The surface this nanobody covered on TusC, a sulfurtransferase complex subunit from Psychrosphaera, was a largely hydrophobic helical face with an aspartate near one end, plus neighbouring strand and loop residues. All structures, and all judgments of whether a substitution strengthened, weakened or preserved binding, were computed rather than measured.

Target sequence: MNIKSILIIHTQPAFNDLQGKEALDLSLILGSYEQDVSVVFYKQGVFQTLAHQDPESFSQKDYTSTIKALDIYDIEKVYVHTNSLVKYGLENNERLSNVLPIEHTDFLALKITLITFL

Starting nanobody: QVQLVESGGGLVQPGGSLRLSCVDSRSSSIGIVRNWYRQAPGKERELVAALAYNGNTYYADSVKGRFTISRDNAKNTVYLQMRDLKPEDTAVYYCNLFNVRYMRKSPWGQGTQVTVSS

In silico complex, binder last:
Amino acid sequence: MNIKSILIIHTQPAFNDLQGKEALDLSLILGSYEQDVSVVFYKQGVFQTLAHQDPESFSQKDYTSTIKALDIYDIEKVYVHTNSLVKYGLENNERLSNVLPIEHTDFLALKITLITFL
Amino acid sequence: QVQLVESGGGLVQPGGSLRLSCVDSRSSSIGIVRNWYRQAPGKERELVAALAYNGNTYYADSVKGRFTISRDNAKNTVYLQMRDLKPEDTAVYYCNLFNVRYMRKSPWGQGTQVTVSS
């Protein structure tokens, strides 16, 4: 079976819309079928990469839930677009440890090379 | 380790043309993005053009319509055809490979000098 290399782009700040849920579901489905999945948090999606320090929350609106799901499915290629972080003033904020920075030129290289879903 | 050799630079009058070449021996085609960067004195290196294995391209706005990136697969050579050259195109031009699977760039070569003098 041929492994496809796939890019999933998260552009929304949380799971508060249908597009964010569809992007996560696609990432998990493809990961469970052992495809080569890369995930990039882009534009307002970078807000999902910030560390959250509220241990008493039962809210399903936890900003870390996307990244927890990705980690559970062993999706290791998880990136945050650094130019988007700068645009929103987040470059110095603590981020979750399994999210790696990606420069704009490297992001462009992924977009033109991989099978891309928004 | 990939060995990249840029050539084809020179002195040209405004409105002139040059074709840069880069031999990209021993590189796999799949997952490789072939790039041309340039660096003018006192400025940061900037991405000028990129070519993915599937034919998708990227061009910086400043060169779009004037520059064309291409590859000769038989010769493992990447070209940058530059037309309608302007003084602001004066820079050292670098060929570079980006491997999207490992998120790594090739080592930078010496580059080739392009000088456009009025």
């Amino acid at each position: 079976m041929n492994i496809k290399s796939i890019l999933i782009i998260h552009t929304q700040p949380a799971f508060n819309d249908l597009q964010g849920k569809e992007a996560l579901d696609l990432s998990l489905i493809l990961g469970s079928y052992e495809q080569d999945v890369s995930v990039v948090f882009y534009k307002q999606g970078v807000f999902q990469t910030l560390a959250h320090q509220d241990p008493e929350s039962f809210s399903q609106k936890d900003y870390t839930s996307t990244i927890k799901a990705l980690d559970i499915y062993d999706i290791e290629k998880v990136y945050v677009h650094t130019n988007s972080l700068v645009k929103y003033g987040l470059e110095n904020n603590e981020r979750l440890s399994n999210v790696l920075p990606i420069e704009h030129t490297d992001f462009l290289a992924l977009k033109i090379t991989l099978i891309t879903f928004l | 380790q990939v060995q990249l050799v840029e050539s084809g630079g020179g002195l040209v009058q405004p409105g002139g043309s040059l074709r840069l070449s880069c031999v990209d021996s021993r590189s796999s085609s799949i997952g490789i993005v072939r790039n041309w960067y340039r660096q003018a004195p006192g400025k940061e290196r900037e991405l000028v053009a990129a070519l993915a294995y599937n034919g998708n391209t990227y061009y910086a706005d400043s060169v779009k319509g004037r520059f064309t990136i291409s590859r000769d697969n038989a010769k493992n050579t990447v070209y940058l055809q530059m037309r309608d050259l302007k003084p602001e195109d004066t820079a050292v031009y670098y060929c570079n490979l980006f491997n999207v699977r490992y998120m790594r760039k090739s080592p930078w070569g010496q580059g080739t000098q392009v000088t456009v003098s009025s």

Numbering ran sequentially along each chain, with no antibody scheme. The target's helical face spanned Thr105 to Thr113, and all three CDRs touched it. Each trial made substitutions in the reference, meaning the best nanobody up to that point.

## Trial 1: positions 52 and 100

Changing alanine 52 to methionine and valine 100 to serine seemed to hurt predicted binding badly. Ala52 had rested against the target's Ile112 and Thr113, and Val100 against its Ala109, Leu110 and Thr113. The variant could not be placed reliably. Crowding at 52 or lost hydrophobic packing at 100 could have been responsible.

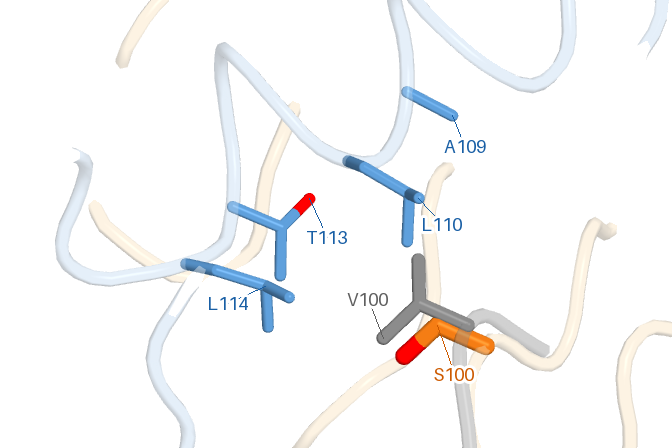
Valine 100 to serine, overlaid on the reference pose, with the old side chain gray, the new one orange, and target Ala109, Leu110 and Thr113 blue. Only one of the repeated predictions is pictured each time, with dashes for its possible hydrogen bonds; only those that persist from model to model count as bonds in the text.

## Trial 2: position 101

Here's what arginine 101 to tyrosine did: it raised predicted affinity. The arginine's backbone had hydrogen-bonded to target Lys77, whereas the tyrosine lay against target Ser5. A ring may have suited this spot better than a flexible positive side chain near a lysine. This became the reference.

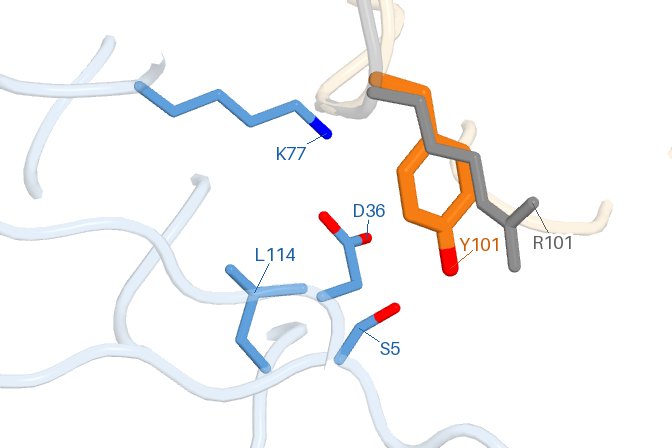
Arginine 101 to tyrosine, beside target Ser5, Asp36 and Lys77.

## Trial 3: positions 56 and 101

Asparagine 56 to glutamine with tyrosine 101 to lysine was expected to weaken binding sharply. Asn56 had touched target Ile112 and hydrogen-bonded to its backbone, while Tyr101 had met target Ser5. No dependable binding mode emerged. The longer amide may have misplaced that bond, but losing the ring could also have mattered.

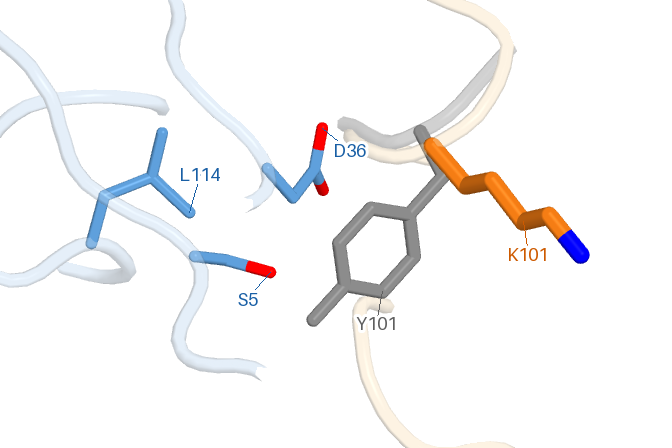
Tyrosine 101 to lysine, near target Ser5, Asp36 and Leu114.

## Trial 4: position 105

The lysine 105 to asparagine substitution appeared very damaging to modelled binding. Lys105 had formed a salt bridge with target Asp106, and without it the nanobody's placement was uncertain. Asparagine, shorter and uncharged, presumably could not replace that pairing.

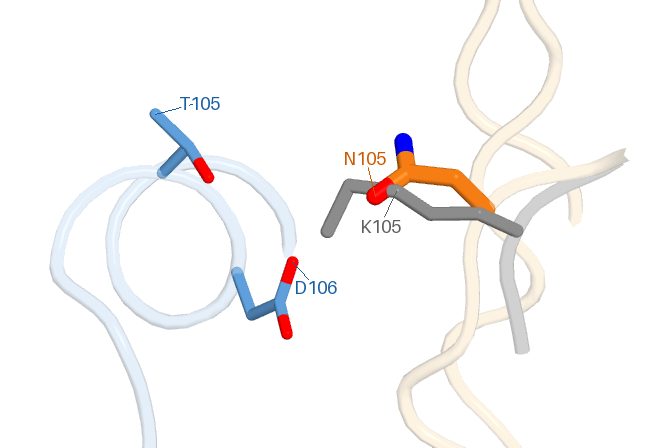
Lysine 105 to asparagine, overlaid on the reference pose beside target Thr105 and Asp106.

## Trial 5: position 101

As for tyrosine 101 to histidine, it kept predicted affinity about the same. Where tyrosine had leaned on target Ser5, histidine only grazed the target's Ser5, Asp36 and Lys77. A smaller ring was apparently adequate, but the reference kept tyrosine.

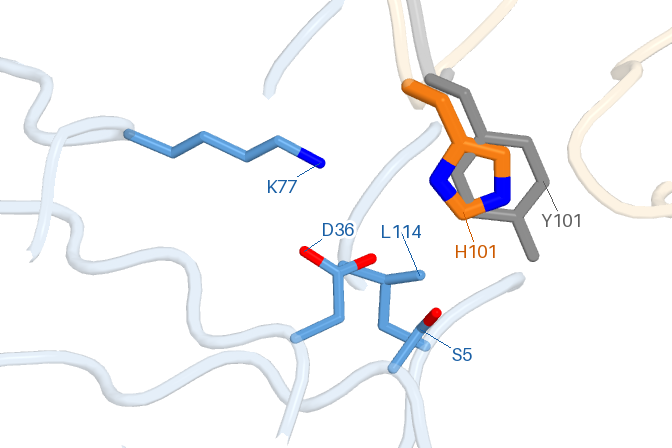
Tyrosine 101 to histidine, with target Ser5, Asp36 and Lys77.

## Trial 6: positions 53 and 98

Tyrosine 53 to proline plus phenylalanine 98 to asparagine was predicted to weaken binding greatly. Tyr53 had contacted target Thr113, and Phe98 had covered target Asp106 and Ala109. No convincing complex resulted. Trading a broad ring for a small amide may have stripped packing from the helix, though the proline's effect could not be separated.

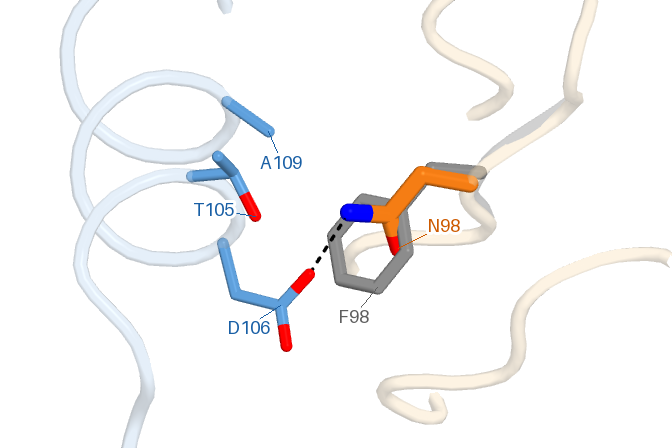
Phenylalanine 98 to asparagine, near target Thr105, Asp106 and Ala109.

## Trial 7: position 58

Changing tyrosine 58 to leucine seemed to hurt computed binding. The leucine kept the tyrosine's contact with target Leu108 and also reached target Ile112, so the contacts did not explain the loss. Tyrosine stayed.

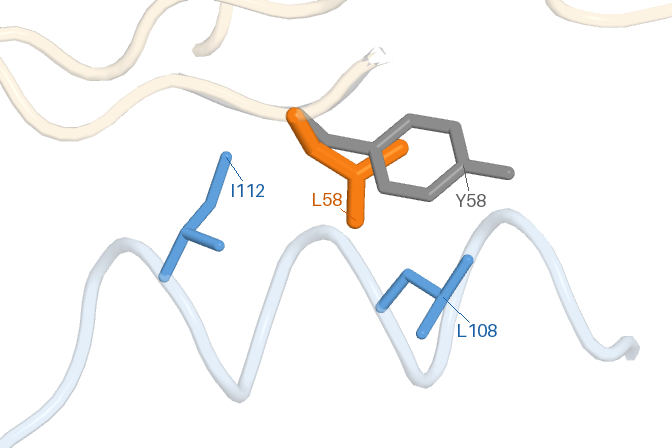
Tyrosine 58 to leucine, against target Leu108 and Ile112.

## Trial 8: positions 100 and 105

Here's what valine 100 to glutamine and lysine 105 to glutamine did together: they lowered predicted affinity steeply. Valine had sat on target Ala109, Leu110 and Thr113, and lysine had paired with target Asp106. The variant had no trustworthy placement. Given trial 4, losing the charge might have been enough, whatever a polar residue at 100 cost.

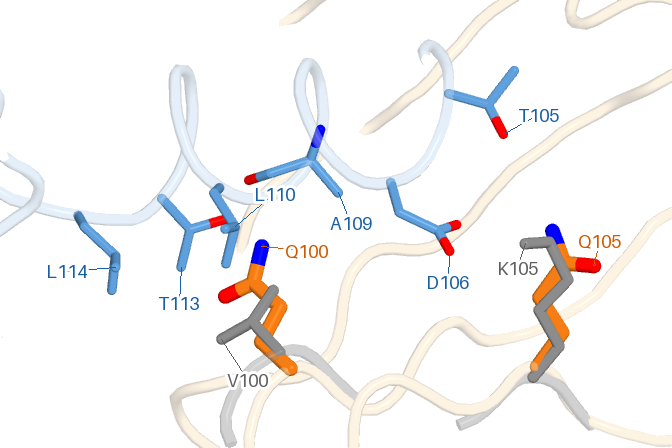
Valine 100 and lysine 105 each changed to glutamine, overlaid on the reference pose by target Asp106, Ala109, Leu110 and Thr113.

## Trial 9: positions 50, 53, 54 and 103

Combining alanine 50 to valine, tyrosine 53 to glutamine, asparagine 54 to leucine and methionine 103 to tyrosine was expected to weaken binding severely. Ala50 had skimmed target Ile112, Asn54 had hydrogen-bonded to that residue's backbone, and Tyr53 had met target Thr113. Met103 had nestled against target Tyr79, Ile102 and Leu110, where a rigid ring may have fitted poorly. The new complex was too uncertain to assign blame.

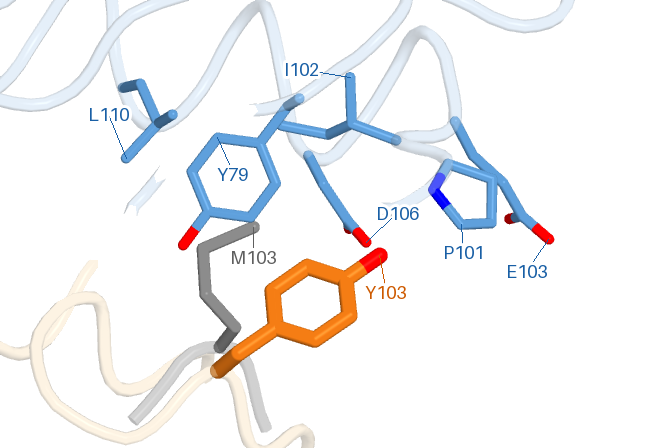
Methionine 103 to tyrosine, overlaid on the reference pose near target Tyr79, Ile102 and Leu110.

## Trial 10: position 56

The asparagine 56 to tryptophan substitution looked very harmful in the prediction. Asparagine had fitted against target Ile112 and bonded to its backbone, while the tryptophan variant found no reliable position. Together with trial 3, this suggested that the site suited a short polar side chain.

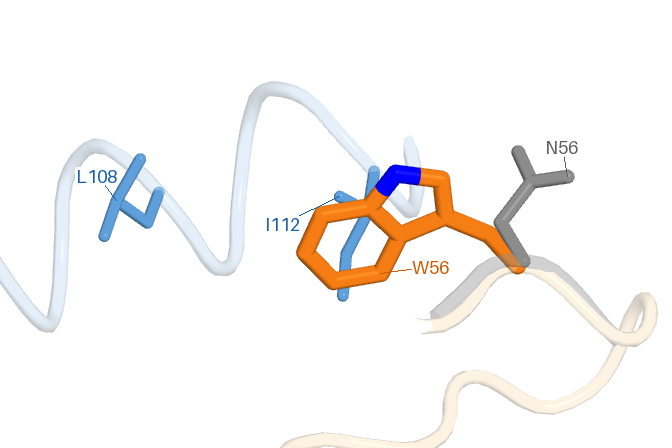
Asparagine 56 to tryptophan, overlaid on the reference pose beside target Leu108 and Ile112.

## Trial 11: positions 33 and 58

As for valine 33 to leucine with tyrosine 58 to phenylalanine, the pair greatly lowered predicted affinity. Val33 had touched target Ala109, and Tyr58 target Leu108. Both substitutions were conservative, yet the binding mode became unclear. Extra bulk at 33 or the missing hydroxyl at 58 might have been the cause.

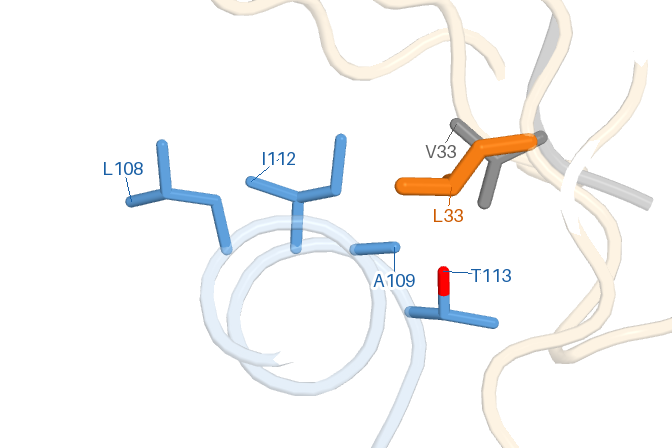
Valine 33 to leucine, overlaid on the reference pose by target Leu108, Ala109, Ile112 and Thr113.

## Trial 12: position 50

Alanine 50 to methionine was expected to improve binding. Alanine had hardly reached target Ile112, whereas methionine stretched across the target's Thr105, Leu108, Ala109 and Ile112. Its flexible, nonpolar side chain probably filled a gap over successive helical turns. This became the reference.

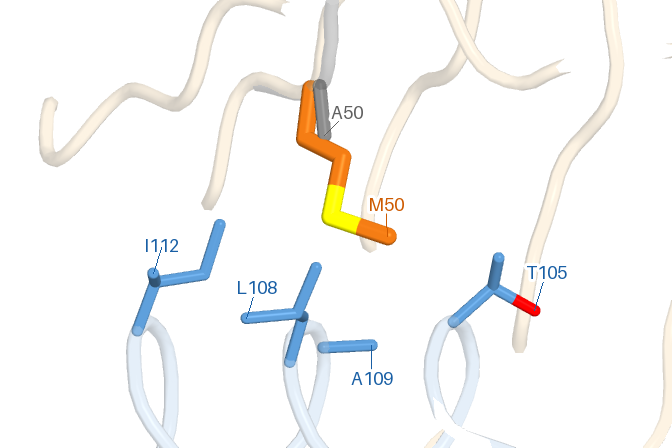
Alanine 50 to methionine, against target Thr105, Leu108, Ala109 and Ile112.

## Trial 13: positions 31 and 102

Changing glycine 31 to tyrosine and tyrosine 102 to threonine seemed to help predicted binding, and both were kept. Gly31 had only brushed target Thr113, but Tyr31 hydrogen-bonded to target Ser5. Neither residue at 102 made lasting contact.

Elsewhere, Val33 gained target Thr113, Tyr101 gained packing against target Asp36 and a backbone hydrogen bond to target Lys77, and Met103 lost target Leu110. Tyr31 offered the more direct explanation, but Thr102 could have reshaped CDR3.

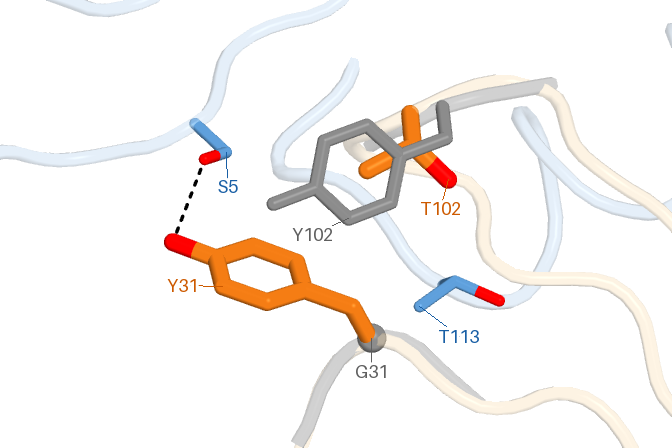
Glycine 31 to tyrosine and tyrosine 102 to threonine, with target Ser5 and Thr113.

## Trial 14: position 54

Here's what asparagine 54 to tyrosine did: it left predicted affinity essentially unchanged. The hydrogen bond to the backbone of target Ile112 disappeared, and tyrosine made no persistent contact in its place, suggesting that the bond was dispensable. The reference retained asparagine.

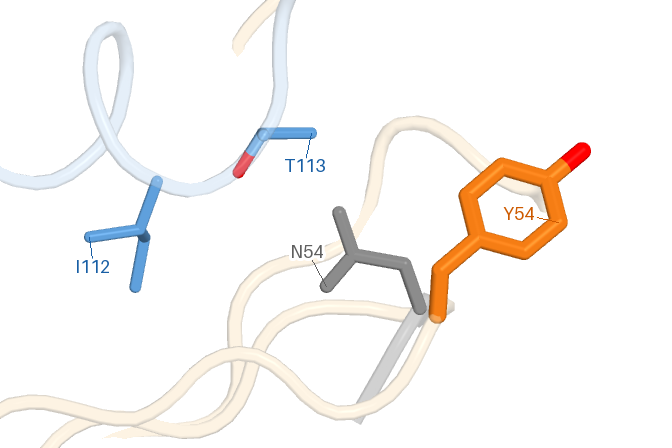
Asparagine 54 to tyrosine, near target Ile112 and Thr113.

## Trial 15: positions 50, 98, 100 and 105

Methionine 50 to glutamine, phenylalanine 98 to tyrosine, valine 100 to isoleucine and lysine 105 to histidine were together expected to weaken binding drastically. The first three positions had packed along the target helix, and Lys105 had paired with its Asp106. No credible pose remained. A mostly neutral histidine probably sacrificed the salt bridge, though added polarity or bulk elsewhere could have contributed.

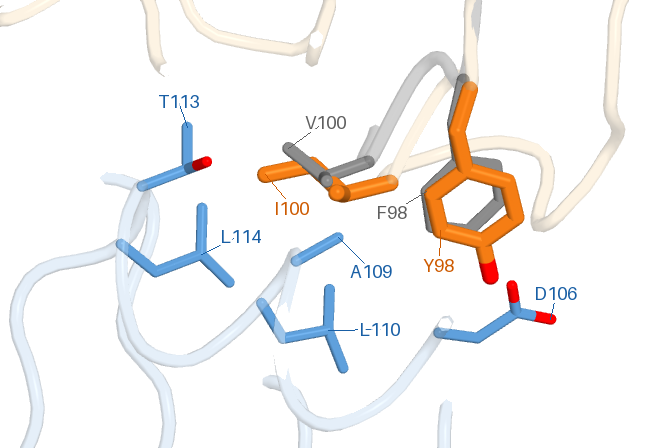
Valine 100 to isoleucine and phenylalanine 98 to tyrosine, overlaid on the reference pose by target Asp106, Ala109, Leu110 and Thr113.

## Trial 16: positions 30, 53, 58 and 99

Changing isoleucine 30 to arginine, tyrosine 53 to proline, tyrosine 58 to glutamate and asparagine 99 to aspartate appeared to help modelled binding, and all entered the reference. Ile30 had grazed target Thr113, while the longer Arg30 hydrogen-bonded to the backbone of target Ile3. Pro53 rested on target Thr113, which Tyr53 had by then stopped touching steadily. Glu58 kept target Leu108 and added Ile112, and Tyr31 gained packing against target Ser5. Position 99 had no stable contact before or after.

No substitution could be credited alone. Still, proline was tolerated here, which cast more suspicion on the loss of Phe98 in trial 6.

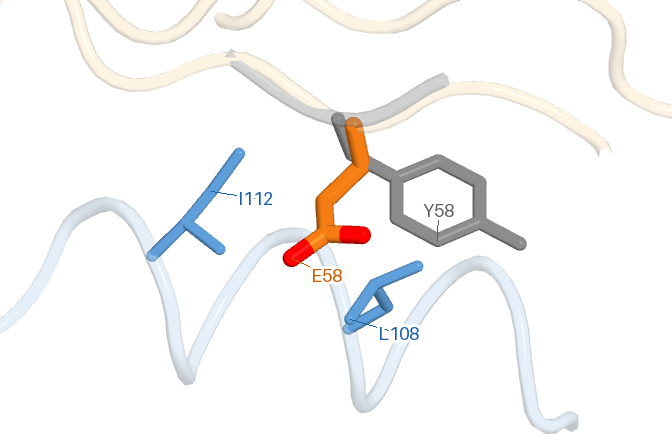
Tyrosine 58 to glutamate, against target Leu108 and Ile112.

## Trial 17: positions 31, 52, 53 and 101

As for tyrosine 31 to alanine, alanine 52 to lysine, proline 53 to threonine and tyrosine 101 to phenylalanine, they lowered predicted affinity sharply. Tyr31 had engaged target Ser5, Ala52 target Ile112 and Thr113, Pro53 that same threonine, and Tyr101 target Asp36 and Lys77. The new arrangement was unresolved. Lysine may have crowded position 52, as suspected for methionine, but removing the Ser5 hydrogen bond was another candidate.

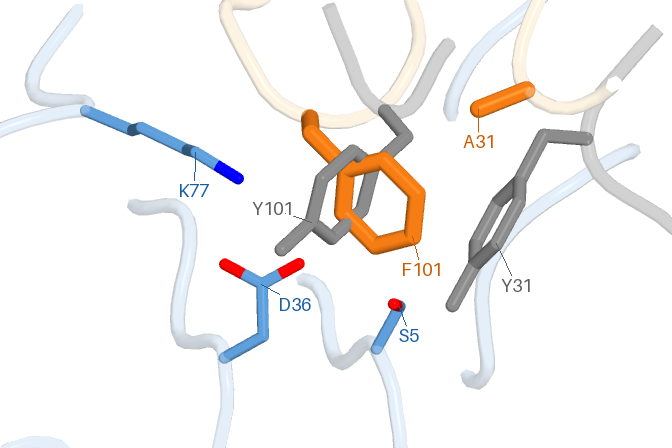
Tyrosine 101 to phenylalanine and tyrosine 31 to alanine, near target Ser5, Asp36 and Lys77.

## Trial 18: positions 56, 58, 98 and 101

Asparagine 56 to glycine, glutamate 58 to tyrosine, phenylalanine 98 to histidine and tyrosine 101 to histidine were jointly predicted to weaken binding. Gly56 lost the bond to the backbone of target Ile112, Tyr58 held only target Leu108, and His98 kept target Asp106 but lost Ala109. Tyr31 also stopped packing against target Ser5, and Met103 exchanged target Ile102 for Asp106.

His101 hydrogen-bonded to target Asp36 and Lys77, and Met50 regained target Thr105, but these gains apparently did not offset the losses.

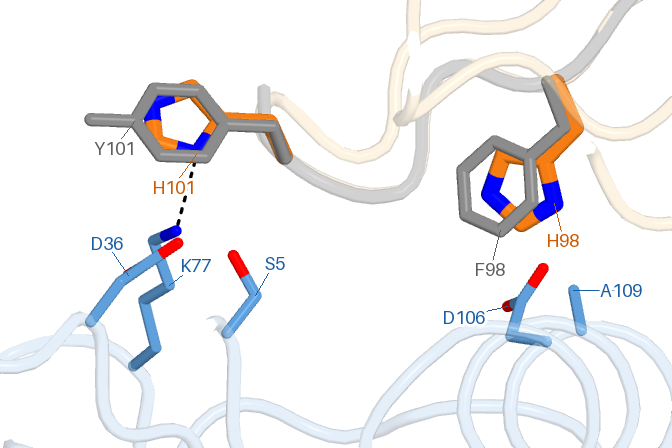
Tyrosine 101 and phenylalanine 98 each changed to histidine, with target Asp36, Lys77, Asp106 and Ala109.

## Trial 19: positions 98, 101, 104 and 105

Changing phenylalanine 98 to leucine, tyrosine 101 to arginine, arginine 104 to glutamate and lysine 105 to arginine seemed to hurt predicted binding. Leu98 kept target Asp106 but lost Ala109, and Arg101 kept its backbone bond to target Lys77 but lost Asp36. Arg105 preserved the salt bridge, and neither residue at 104 held the target.

Tyr31 and Val100 gained target Leu114, and Met103 shifted from target Ile102 to Asp106, while Arg30 lost target Ile3 and Glu58 lost target Leu108. Removing the rings was a plausible cause, but was not isolated.

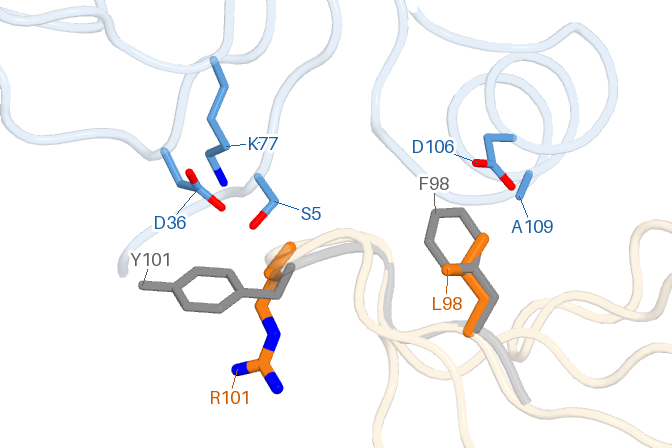
Tyrosine 101 to arginine and phenylalanine 98 to leucine, with target Asp36, Lys77, Asp106 and Ala109.

## What the predictions favored

The best design came from trial 16 and included the substitutions from trials 2, 12 and 13. It was predicted to bind far better than the starting nanobody, with a confidently modelled interface.

Final sequence: QVQLVESGGGLVQPGGSLRLSCVDSRSSSRYIVRNWYRQAPGKERELVAMLAPNGNTEYADSVKGRFTISRDNAKNTVYLQMRDLKPEDTAVYYCNLFDVYTMRKSPWGQGTQVTVSS

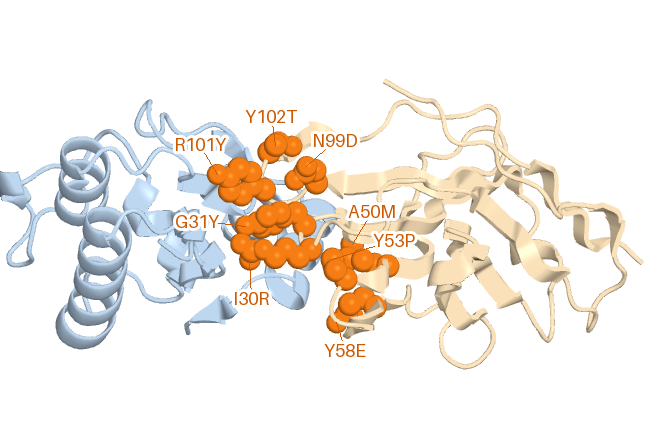
The final complex, with the target pale blue, the nanobody pale orange and side chains that differ from the start as orange spheres.

The predictions favored nonpolar coverage of the target helix by the nanobody's Val33, Met50, Ala52, Phe98 and Val100, with Leu47 and Met103 at the flanks. Of these, only methionine at 50 was supported by a single substitution. They also favored a positive side chain at 105 facing target Asp106, and a short amide at 56 bonding to the backbone of target Ile112.

Beside the helix, a ring at nanobody position 101, tyrosine or histidine, fared well. Tyr31 and Arg30 added hydrogen bonds to target Ser5 and Ile3, although each arrived with other substitutions, while position 54 could give up its bond.

The clearest things to avoid, by these predictions, were removing the nanobody's charge at 105, adding bulk at 56 and putting leucine at 58. Combined substitutions argued more tentatively against enlarging Val33 or Ala52, making Val100 polar, or replacing Phe98.